The target is a BLUF domain-containing protein from Pseudomonadota.

Target sequence: MLVQLTYASRTAGILGAIDVKDILTASKRNNALVGVTGALCLSNGIFLQQLEGDKTEVNALYHRLLRDERHRDPAILDFSEITQRRFGSWSMGLLSTLEENRQLFQKYSVTRDFDPYAMSIPSLRAFFSEVVDNVRWLG

Starting minibinder sequence: DPNRPTFDLIAGMRKLPNGKTAIVVLLRGPEKFRPFVEELADELRKKFGTDPDVEFTLRVSFYPN

Predicted starting complex, target first:
């Protein structure tokens, strides 16, 4: 059964280059081993991830994230069954400008800084949908 | 703390038809932390830009302080 999980967590401290590299390496490994796809945002000391994959594998990944000391205050923001992968069918393109992305983040955020913990589920879904639909990924 | 480095990152990953993983990273930070952001970019290029199983794209940009 195919599911989509959106979750947030806070960084445990100041992230350096090694920490970011390790996080993306783990994400690559999970994609390669169990076919989990998705996107990761990191801003203002907050991780926001949207993951797609088999329900059992996505749940197992979430349990591993709960034990990762780099992630604090984890929260499931949305969890739903889906009929097809969104990330797997995308044409990957490069975002056109970061100023456009700043305005996009601000459109759905209740604070000046990006804060997924304060966003409603409809806003989170609209945010990721707009990122996919209106920003070209390299591809 | 105004001296604490900050940055924004968006990354996406998908499987390509050729079996490789496409990794796209958009990295953005304030001009005052350019050395930190550039070091982060260099580490990502070293790790993923040389990985034969990855098609890596990285865009780095900066905004005024």
């Amino acid at each position: 059964m195919l599911v989509q999980l959106t979750y947030a967590s806070r960084t445990a401290g100041i992230l350096g280059a090694i920490d970011v590299k390790d996080i993306l390496t783990a994400s690559k490994r999970n994609n390669a081993l169990v076919g989990v796809t998705g996107a990761l945002c990191l801003s203002n000391g907050i991780f926001l991830q949207q993951l797609e994959g088999d329900k059992t594998e996505v749940n197992a990944l979430y349990h591993r994230l709960l034990r990762d000391e780099r992630h604090r205050d984890p929260a499931i923001l949305d969890f739903s069954e889906i009929t097809q992968r969104r990330f797997g069918s995308w044409s990957m393109g490069l975002l056109s400008t970061l100023e456009e992305n700043r305005q996009l983040f601000q459109k759905y955020s209740v604070t000046r800084d990006f804060d997924p913990y304060a966003m409603s589920i409809p806003s989170l879904r609209a945010f990721f949908s707009e990122v996919v639909d209106n920003v070209r990924w390299l591809g | 703390d105004p001296n604490r480095p900050t940055f924004d990152l968006i990354a996406g990953m998908r499987k390509l038809p050729n079996g490789k993983t496409a990794i796209v990273v958009l990295l953005r930070g304030p001009e005052k932390f350019r050395p930190f952001v550039e070091e982060l970019a260099d580490e990502l290029r070293k790790k993923f830009g040389t990985d034969p199983d990855v098609e890596f794209t990285l865009r780095v940009s900066f905004y005024p302080n």

Every structure and binding effect described here is a computational prediction, not a measurement.

Problem: What happens when the starting binder changes phenylalanine 36 to leucine and leucine 44 to glutamine?

Solution: The pair is predicted to destabilize the complex, so the start remains the parent sequence, on which further changes are made. Binder helix residues Phe36 and Leu44 originally rest against target Gly16 and Val20/Lys21, respectively. The new design has no reliable pose, but polar glutamine may suit nonpolar Val20 poorly.

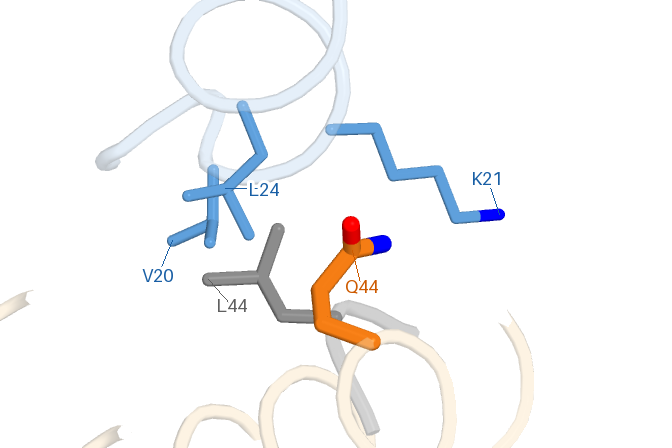
Leucine 44 to glutamine beside target Val20, Lys21 and Leu24, with the old side chain gray, the new orange and target residues blue. Here and below, any dashes link polar atoms that lie close in one sampled model; some don't hold up in repeat predictions, and the text doesn't count them.

Problem: How does the binder fare with phenylalanine 7 to histidine and leucine 9 to tyrosine?

Solution: It is predicted to bind worse, and neither change is kept. Binder Phe7 covers target Val20 and Leu42, while binder Leu9 pairs its backbone with Leu42. The design cannot be placed confidently; a more polar ring or a bulkier strand residue might disturb this nonpolar patch.

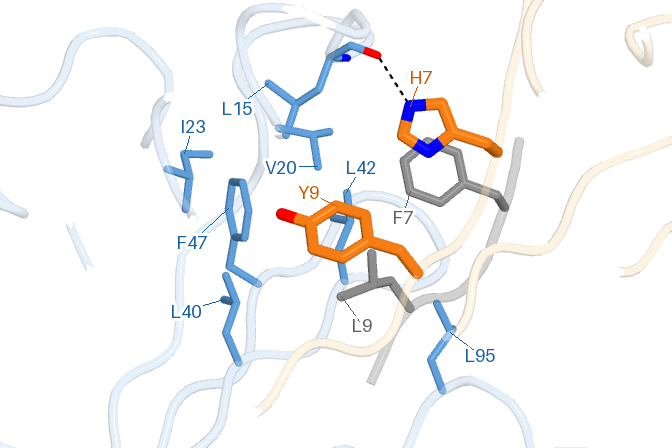
Leucine 9 to tyrosine and phenylalanine 7 to histidine near target Val20, Leu40 and Leu42.

Problem: What about threonine 21 to lysine with lysine 47 to tyrosine?

Solution: Both are predicted to be tolerated, but the parent sequence stays. Binder strand position 21 trades a hydrogen bond to target Asn31 for packing against Asn31 and Ala32. Tyr47 retains the binder helix's contacts with target Lys21 and Thr25, although binder Glu43 loses its salt bridge to Lys21.

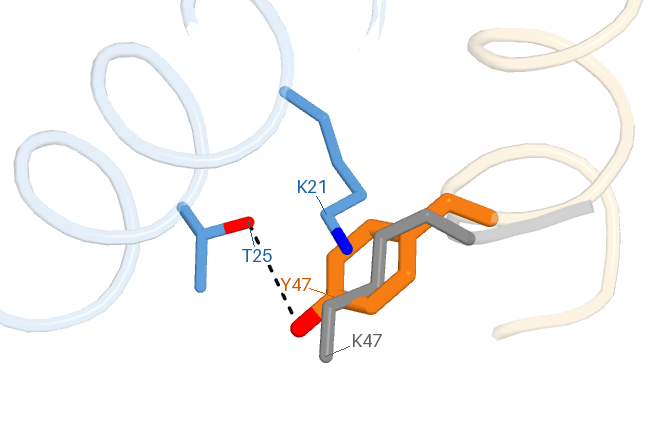
Lysine 47 to tyrosine beside target Lys21 and Thr25.

Problem: What follows from arginine 28 to isoleucine and serine 61 to threonine, both in binder strands?

Solution: The design scores level with the parent sequence and is set aside. Ile28 meets target Asn101 instead of Leu98 and removes a positive charge near target Arg102, without evident benefit. Binder Thr61 still touches target Leu98.

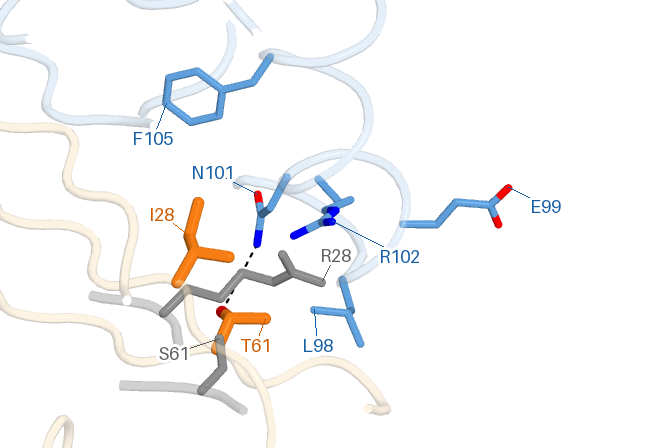
Arginine 28 to isoleucine and serine 61 to threonine near target Leu98, Asn101 and Arg102.

Problem: How do phenylalanine 36 to tyrosine and lysine 47 to tyrosine, in the binder helix, compare?

Solution: They are predicted to be neutral and are not retained. Tyr36 replaces packing against target Gly16 with a hydrogen bond to the target Leu15 backbone. Tyr47 keeps target Lys21 but loses Thr25, and binder Glu43 loses its salt bridge, so gains and losses may cancel.

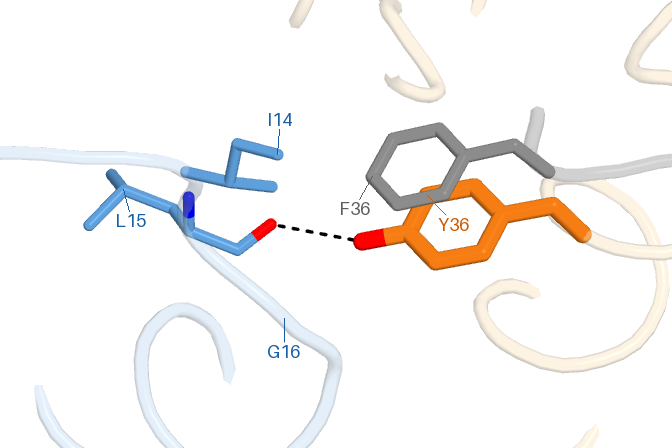
Phenylalanine 36 to tyrosine beside target Ile14, Leu15 and Gly16.

Problem: A binder loop receives arginine 14 to proline and lysine 15 to leucine. What results?

Solution: The pair is predicted to stabilize the complex, and this design becomes the parent sequence. The old charged residues only graze the target. Pro14 now lies against target Trp90, and Leu15 against target Thr37, Arg85 and Gly88, suggesting that nonpolar side chains seat this loop more closely.

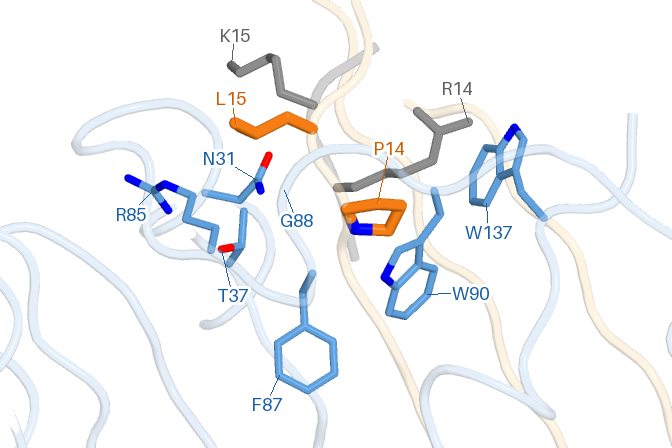
Arginine 14 to proline and lysine 15 to leucine near target Thr37, Arg85 and Trp90.

Problem: What is the effect of proline 14 to lysine with arginine 28 to serine?

Solution: These changes are expected to hurt and are dropped. Binder Lys14 leaves target Trp90 for Trp137 and the Gly88 backbone, while Ser28 swaps target Arg102 for a hydrogen bond to Asn101. Binder Leu15 and Thr21 lose target Thr37 and Asn31, respectively, so the loop may be unsettled.

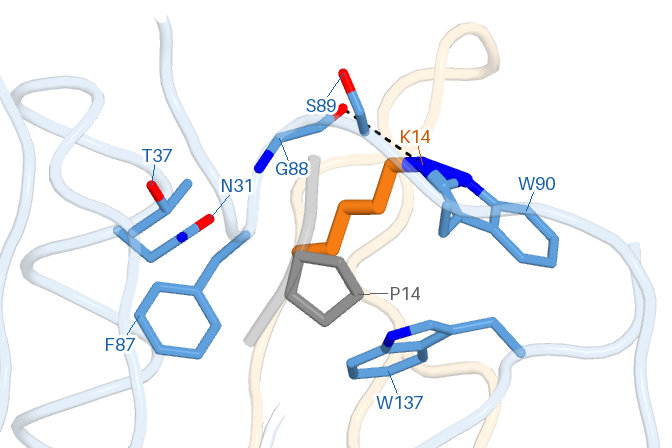
Proline 14 to lysine near target Gly88, Trp90 and Trp137.

Problem: Consider leucine 9 to glycine, methionine 13 to lysine, leucine 15 to arginine and aspartate 51 to lysine. What happens?

Solution: The design scores far below the parent sequence and is discarded, with no dependable pose. Binder Met13 had nestled against target Leu24, Ser27 and Lys28, with binder Asp51 salt-bridging that lysine. Added positive charges may repel target Lys28 and Arg85, and glycine may loosen the pairing strand, but no cause is isolated.

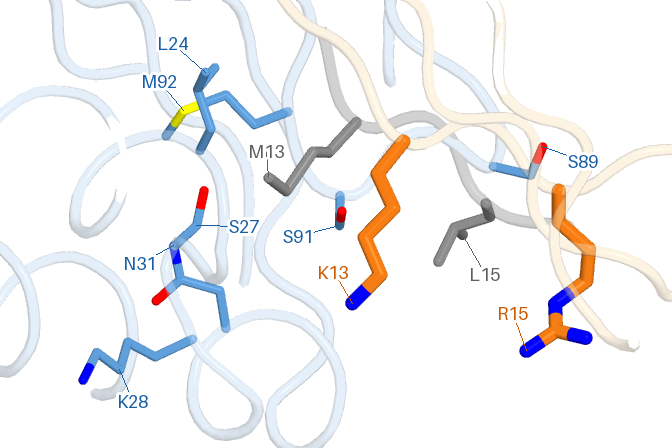
Methionine 13 to lysine and leucine 15 to arginine near target Leu24, Lys28 and Asn31.

Problem: Where do leucine 15 to isoleucine and glutamate 43 to glutamine leave the binder?

Solution: Predicted binding is about the same, so the parent sequence stands. Ile15 keeps target Thr37 and Arg85, though not Gly88. Gln43 still touches target Ala17 but forfeits the Lys21 salt bridge, which appears dispensable.

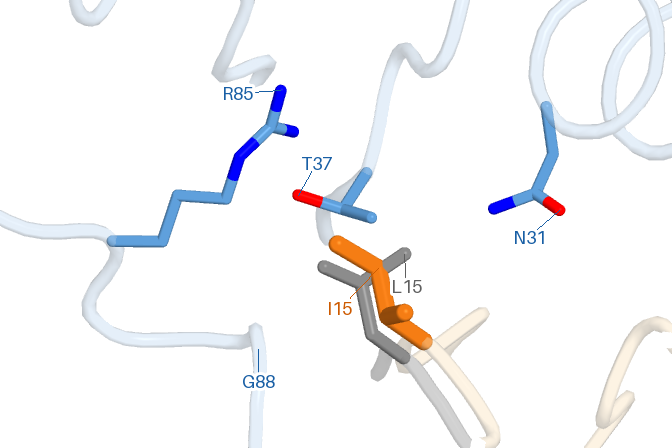
Leucine 15 to isoleucine beside target Thr37, Arg85 and Gly88.

Problem: What comes of phenylalanine 7 to tyrosine and isoleucine 23 to methionine?

Solution: The combination is predicted to be advantageous and carries forward. Binder Tyr7 shifts from target Val20 and Leu42 to Ile14 and Leu15, hydrogen-bonding to the latter's backbone. Binder Met23 moves from target Lys28 to Leu24. The added hydroxyl, the flexible nonpolar chain or both could be responsible.

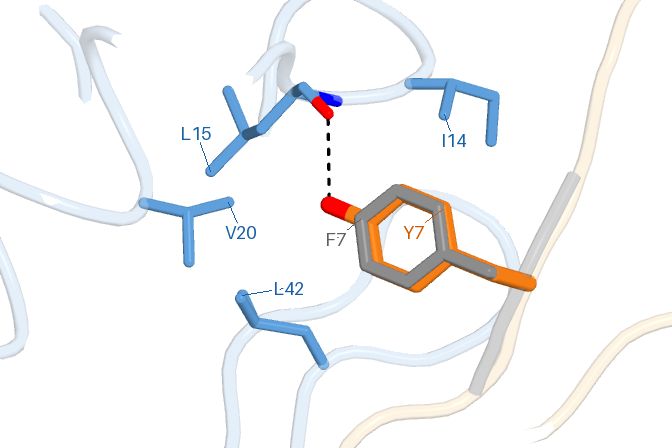
Phenylalanine 7 to tyrosine among target Ile14, Leu15, Val20 and Leu42.

Problem: How does a design with leucine 26 to lysine, leucine 40 to isoleucine, lysine 47 to glutamate and threonine 57 to alanine rank?

Solution: It scores above the parent sequence and replaces it. On the binder's sheet, Lys26 leaves target Leu95 to touch Asn101 and hydrogen-bond to the Glu99 backbone, while Ala57 moves from target Met92 to Leu95. Binder Ile40 and Glu47 keep their partners, though glutamate may better complement target Lys21. Credit cannot be divided among the changes.

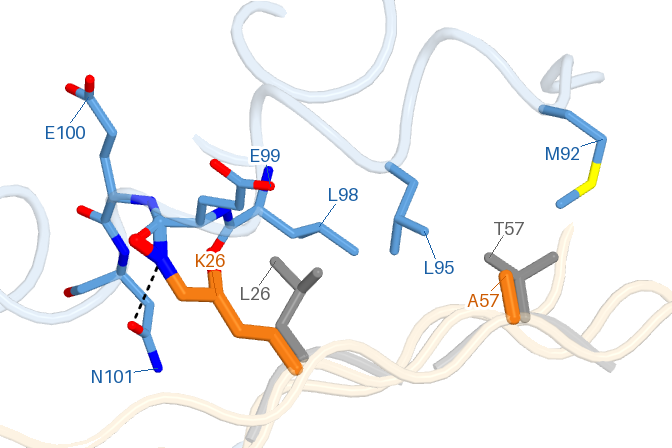
Leucine 26 to lysine and threonine 57 to alanine near target Leu95, Glu99 and Asn101.

Problem: What do glutamate 39 to arginine and glutamate 43 to serine do in the binder helix?

Solution: They are expected to make little difference and are left out. Position 39 only brushes target Ala17 either way. Ser43 gives up target Ile18 and Lys21 but hydrogen-bonds to the Ala17 backbone, perhaps compensating.

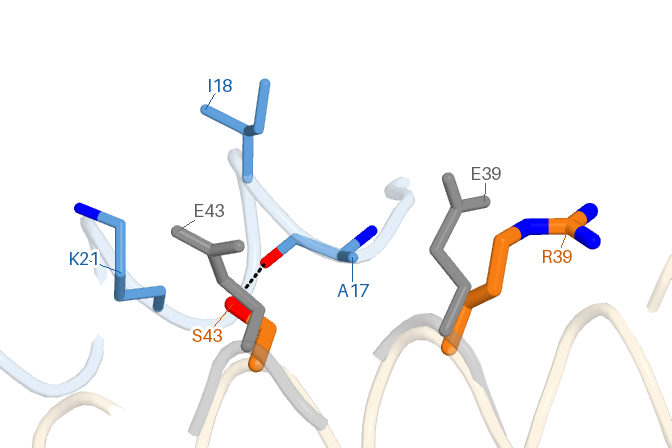
Glutamate 43 to serine and glutamate 39 to arginine near target Ala17, Ile18 and Lys21.

Problem: What about aspartate 8 to serine, lysine 26 to glutamine, phenylalanine 48 to tyrosine and aspartate 51 to alanine?

Solution: This set is predicted to be damaging and is not adopted. Binder Ser8 and Gln26 lose hydrogen bonds to target Ser43 and Glu99, respectively, and Ala51 cannot salt-bridge target Lys28. Binder Asp53 takes over that bridge and Tyr48 hydrogen-bonds to target Lys21 and Thr25, apparently without making up the loss.

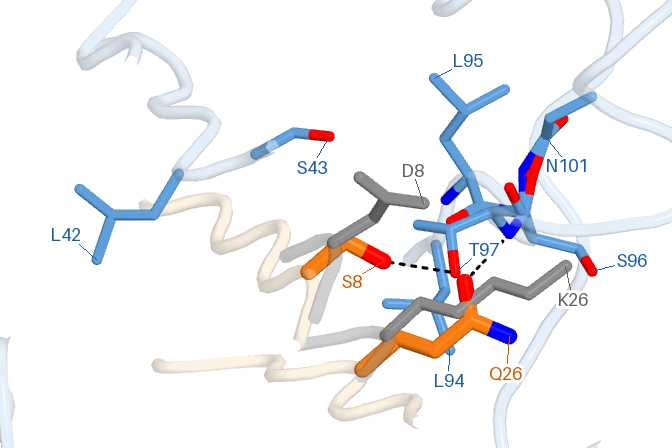
Lysine 26 to glutamine and aspartate 8 to serine near target Ser43, Leu95 and Asn101.

Problem: How does the binder respond to lysine 26 to arginine and arginine 28 to serine?

Solution: It roughly ties with the parent sequence, which remains. Arg26 exchanges the hydrogen bond to target Glu99 for a Glu100 salt bridge, Leu95 packing and a backbone hydrogen bond with Asn101. Short Ser28 loses target Arg102, which binder Tyr63 now touches.

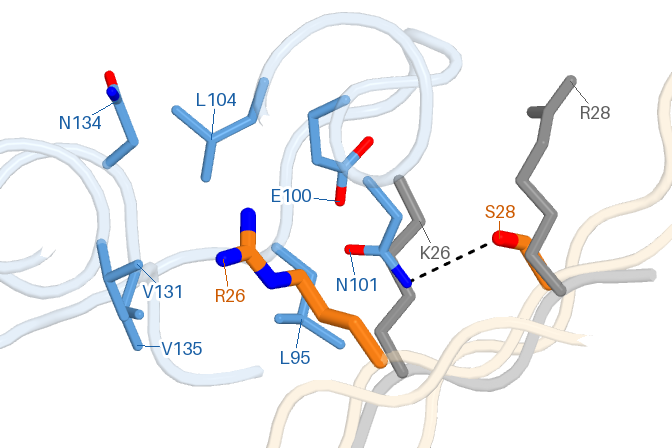
Lysine 26 to arginine and arginine 28 to serine near target Leu95, Glu100 and Asn101.

Problem: What is expected of proline 5 to threonine with glutamate 39 to leucine?

Solution: The pair is predicted to be tolerated but is not kept. Binder loop residue Thr5 hydrogen-bonds to target Asn44 instead of touching Ile14. Leu39, like the glutamate, hardly reaches target Ala17, suggesting a peripheral position.

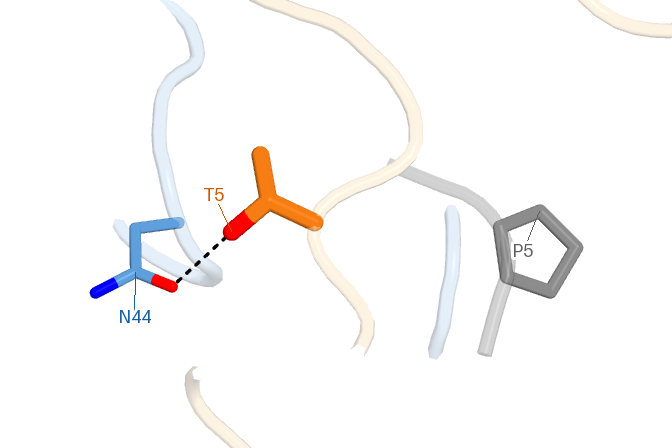
Proline 5 to threonine beside target Asn44, with the old binder laid onto the new pose.

Problem: Take arginine 4 to methionine, isoleucine 10 to tyrosine, methionine 13 to asparagine and methionine 23 to phenylalanine. What follows?

Solution: The design is predicted to bind worse, leaving the parent sequence in place. Binder Asn13 keeps its backbone bond to target Gly38 but abandons Leu24 and Ser27, which binder Phe23 contacts. Tyr10 trades target Phe105 for Leu95 and Ser96, while Met4 stays against target Ile14. Poorer nonpolar packing along the binder's first strand is one plausible cause.

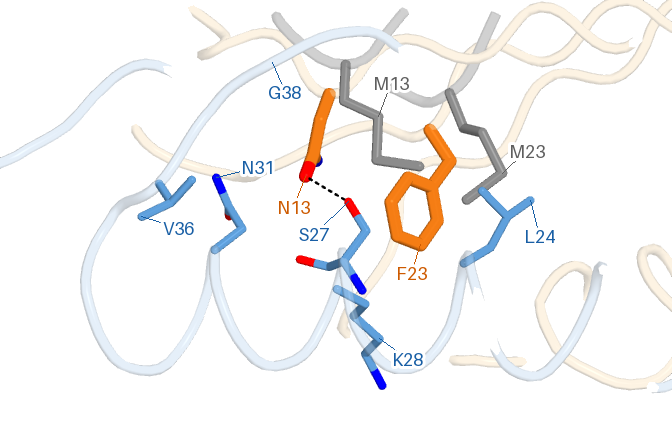
Methionine 13 to asparagine and methionine 23 to phenylalanine near target Leu24, Ser27 and Asn31.

Problem: How do alanine 11 to threonine and arginine 28 to glycine affect the complex?

Solution: They are predicted to destabilize it greatly and are rejected. Binder Ala11 fits against target Leu40 and pairs with its backbone, while Arg28 touches target Arg102. No trustworthy pose emerges, but branched threonine might crowd the paired strands, or glycine might weaken the binder's sheet.

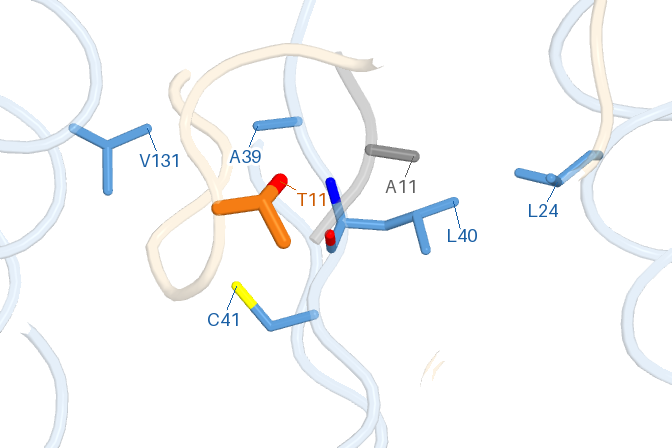
Alanine 11 to threonine, laid onto the earlier design's pose, near target Ala39, Leu40 and Cys41.

Problem: What happens with glycine 12 to phenylalanine and lysine 26 to aspartate?

Solution: The predicted effect is neutral, and the parent sequence continues. Binder Phe12 reaches target Ala39, Phe87, Trp90, Val131 and Val135, where glycine made little contact. Asp26 touches target Leu98 but loses the Glu99 hydrogen bond. The contacts alone do not explain why the added packing brings no gain.

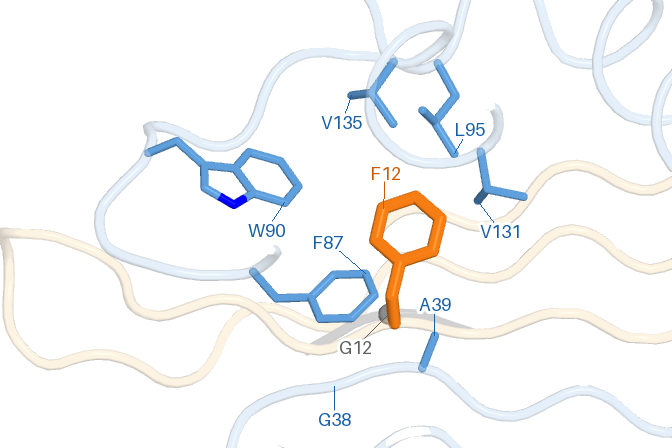
Glycine 12 to phenylalanine among target Phe87, Trp90, Val131 and Val135.

Problem: How do leucine 15 to methionine, glutamate 47 to asparagine, phenylalanine 48 to glutamine and arginine 59 to glutamate fare?

Solution: Together they are expected to hurt severely and are dropped. Binder Gln48 loses the ring's packing against target Leu24, Thr25 and Lys28, and Asn47 scarcely meets target Lys21. Met15 keeps target Gly35 but loses Thr37 and Gly88, while binder position 59 had little contact to lose. Both helix and loop probably lose their grip.

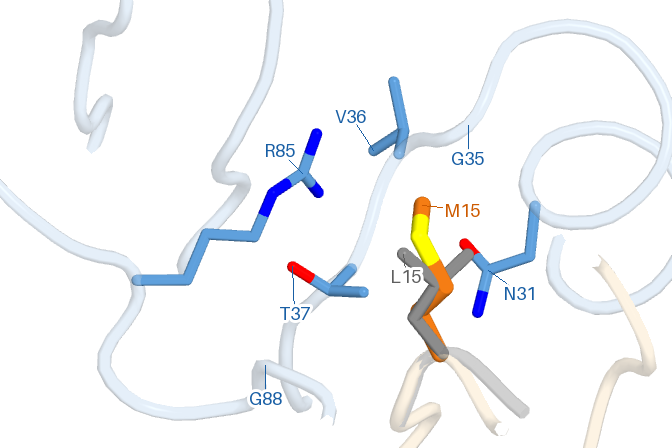
Leucine 15 to methionine near target Gly35, Thr37 and Gly88.

The best design, predicted to bind far better than the start, carries Tyr7, Pro14, Leu15, Met23, Lys26, Ile40, Glu47 and Ala57.

Final sequence: DPNRPTYDLIAGMPLLPNGKTAMVVKLRGPEKFRPFVEEIADELRKEFGTDPDVEFALRVSFYPN

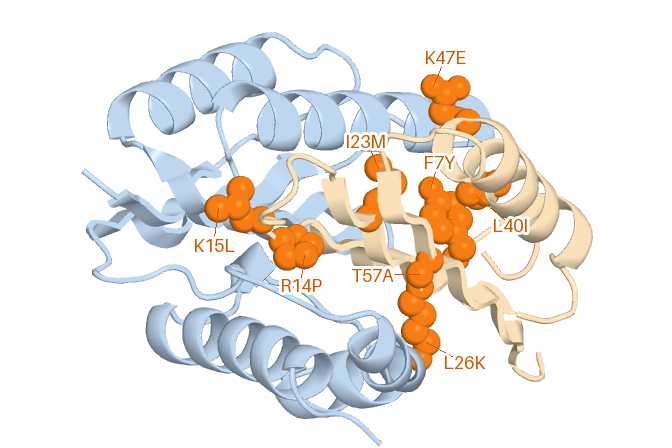
The final complex, with the target pale blue, the binder pale orange and side chains that differ from the start as orange spheres.

The predictions favor a binder strand whose positions 9, 11 and 13 pair with the backbones of target Leu42, Leu40 and Gly38, using small Ala11 and nonpolar Leu9, Ile10 and Met13. Around it, they favor Tyr7 bonding to the target Leu15 backbone, Pro14 against target Trp90, leucine or isoleucine at binder position 15, and Met23 against target Leu24. The target helix from Ala17 to Lys28 is best met by nonpolar binder residues at 40, 44 and 48, with acidic Asp51 near target Lys28.

Binder positions 5, 26, 39 and 43 appear more permissive. Although the changes come in groups, the predictions argue against polar replacements for binder Met13, Leu44 or Phe48, positive charges at 13 to 15 or 51, glycine at 9 or 28, and extra bulk at 11.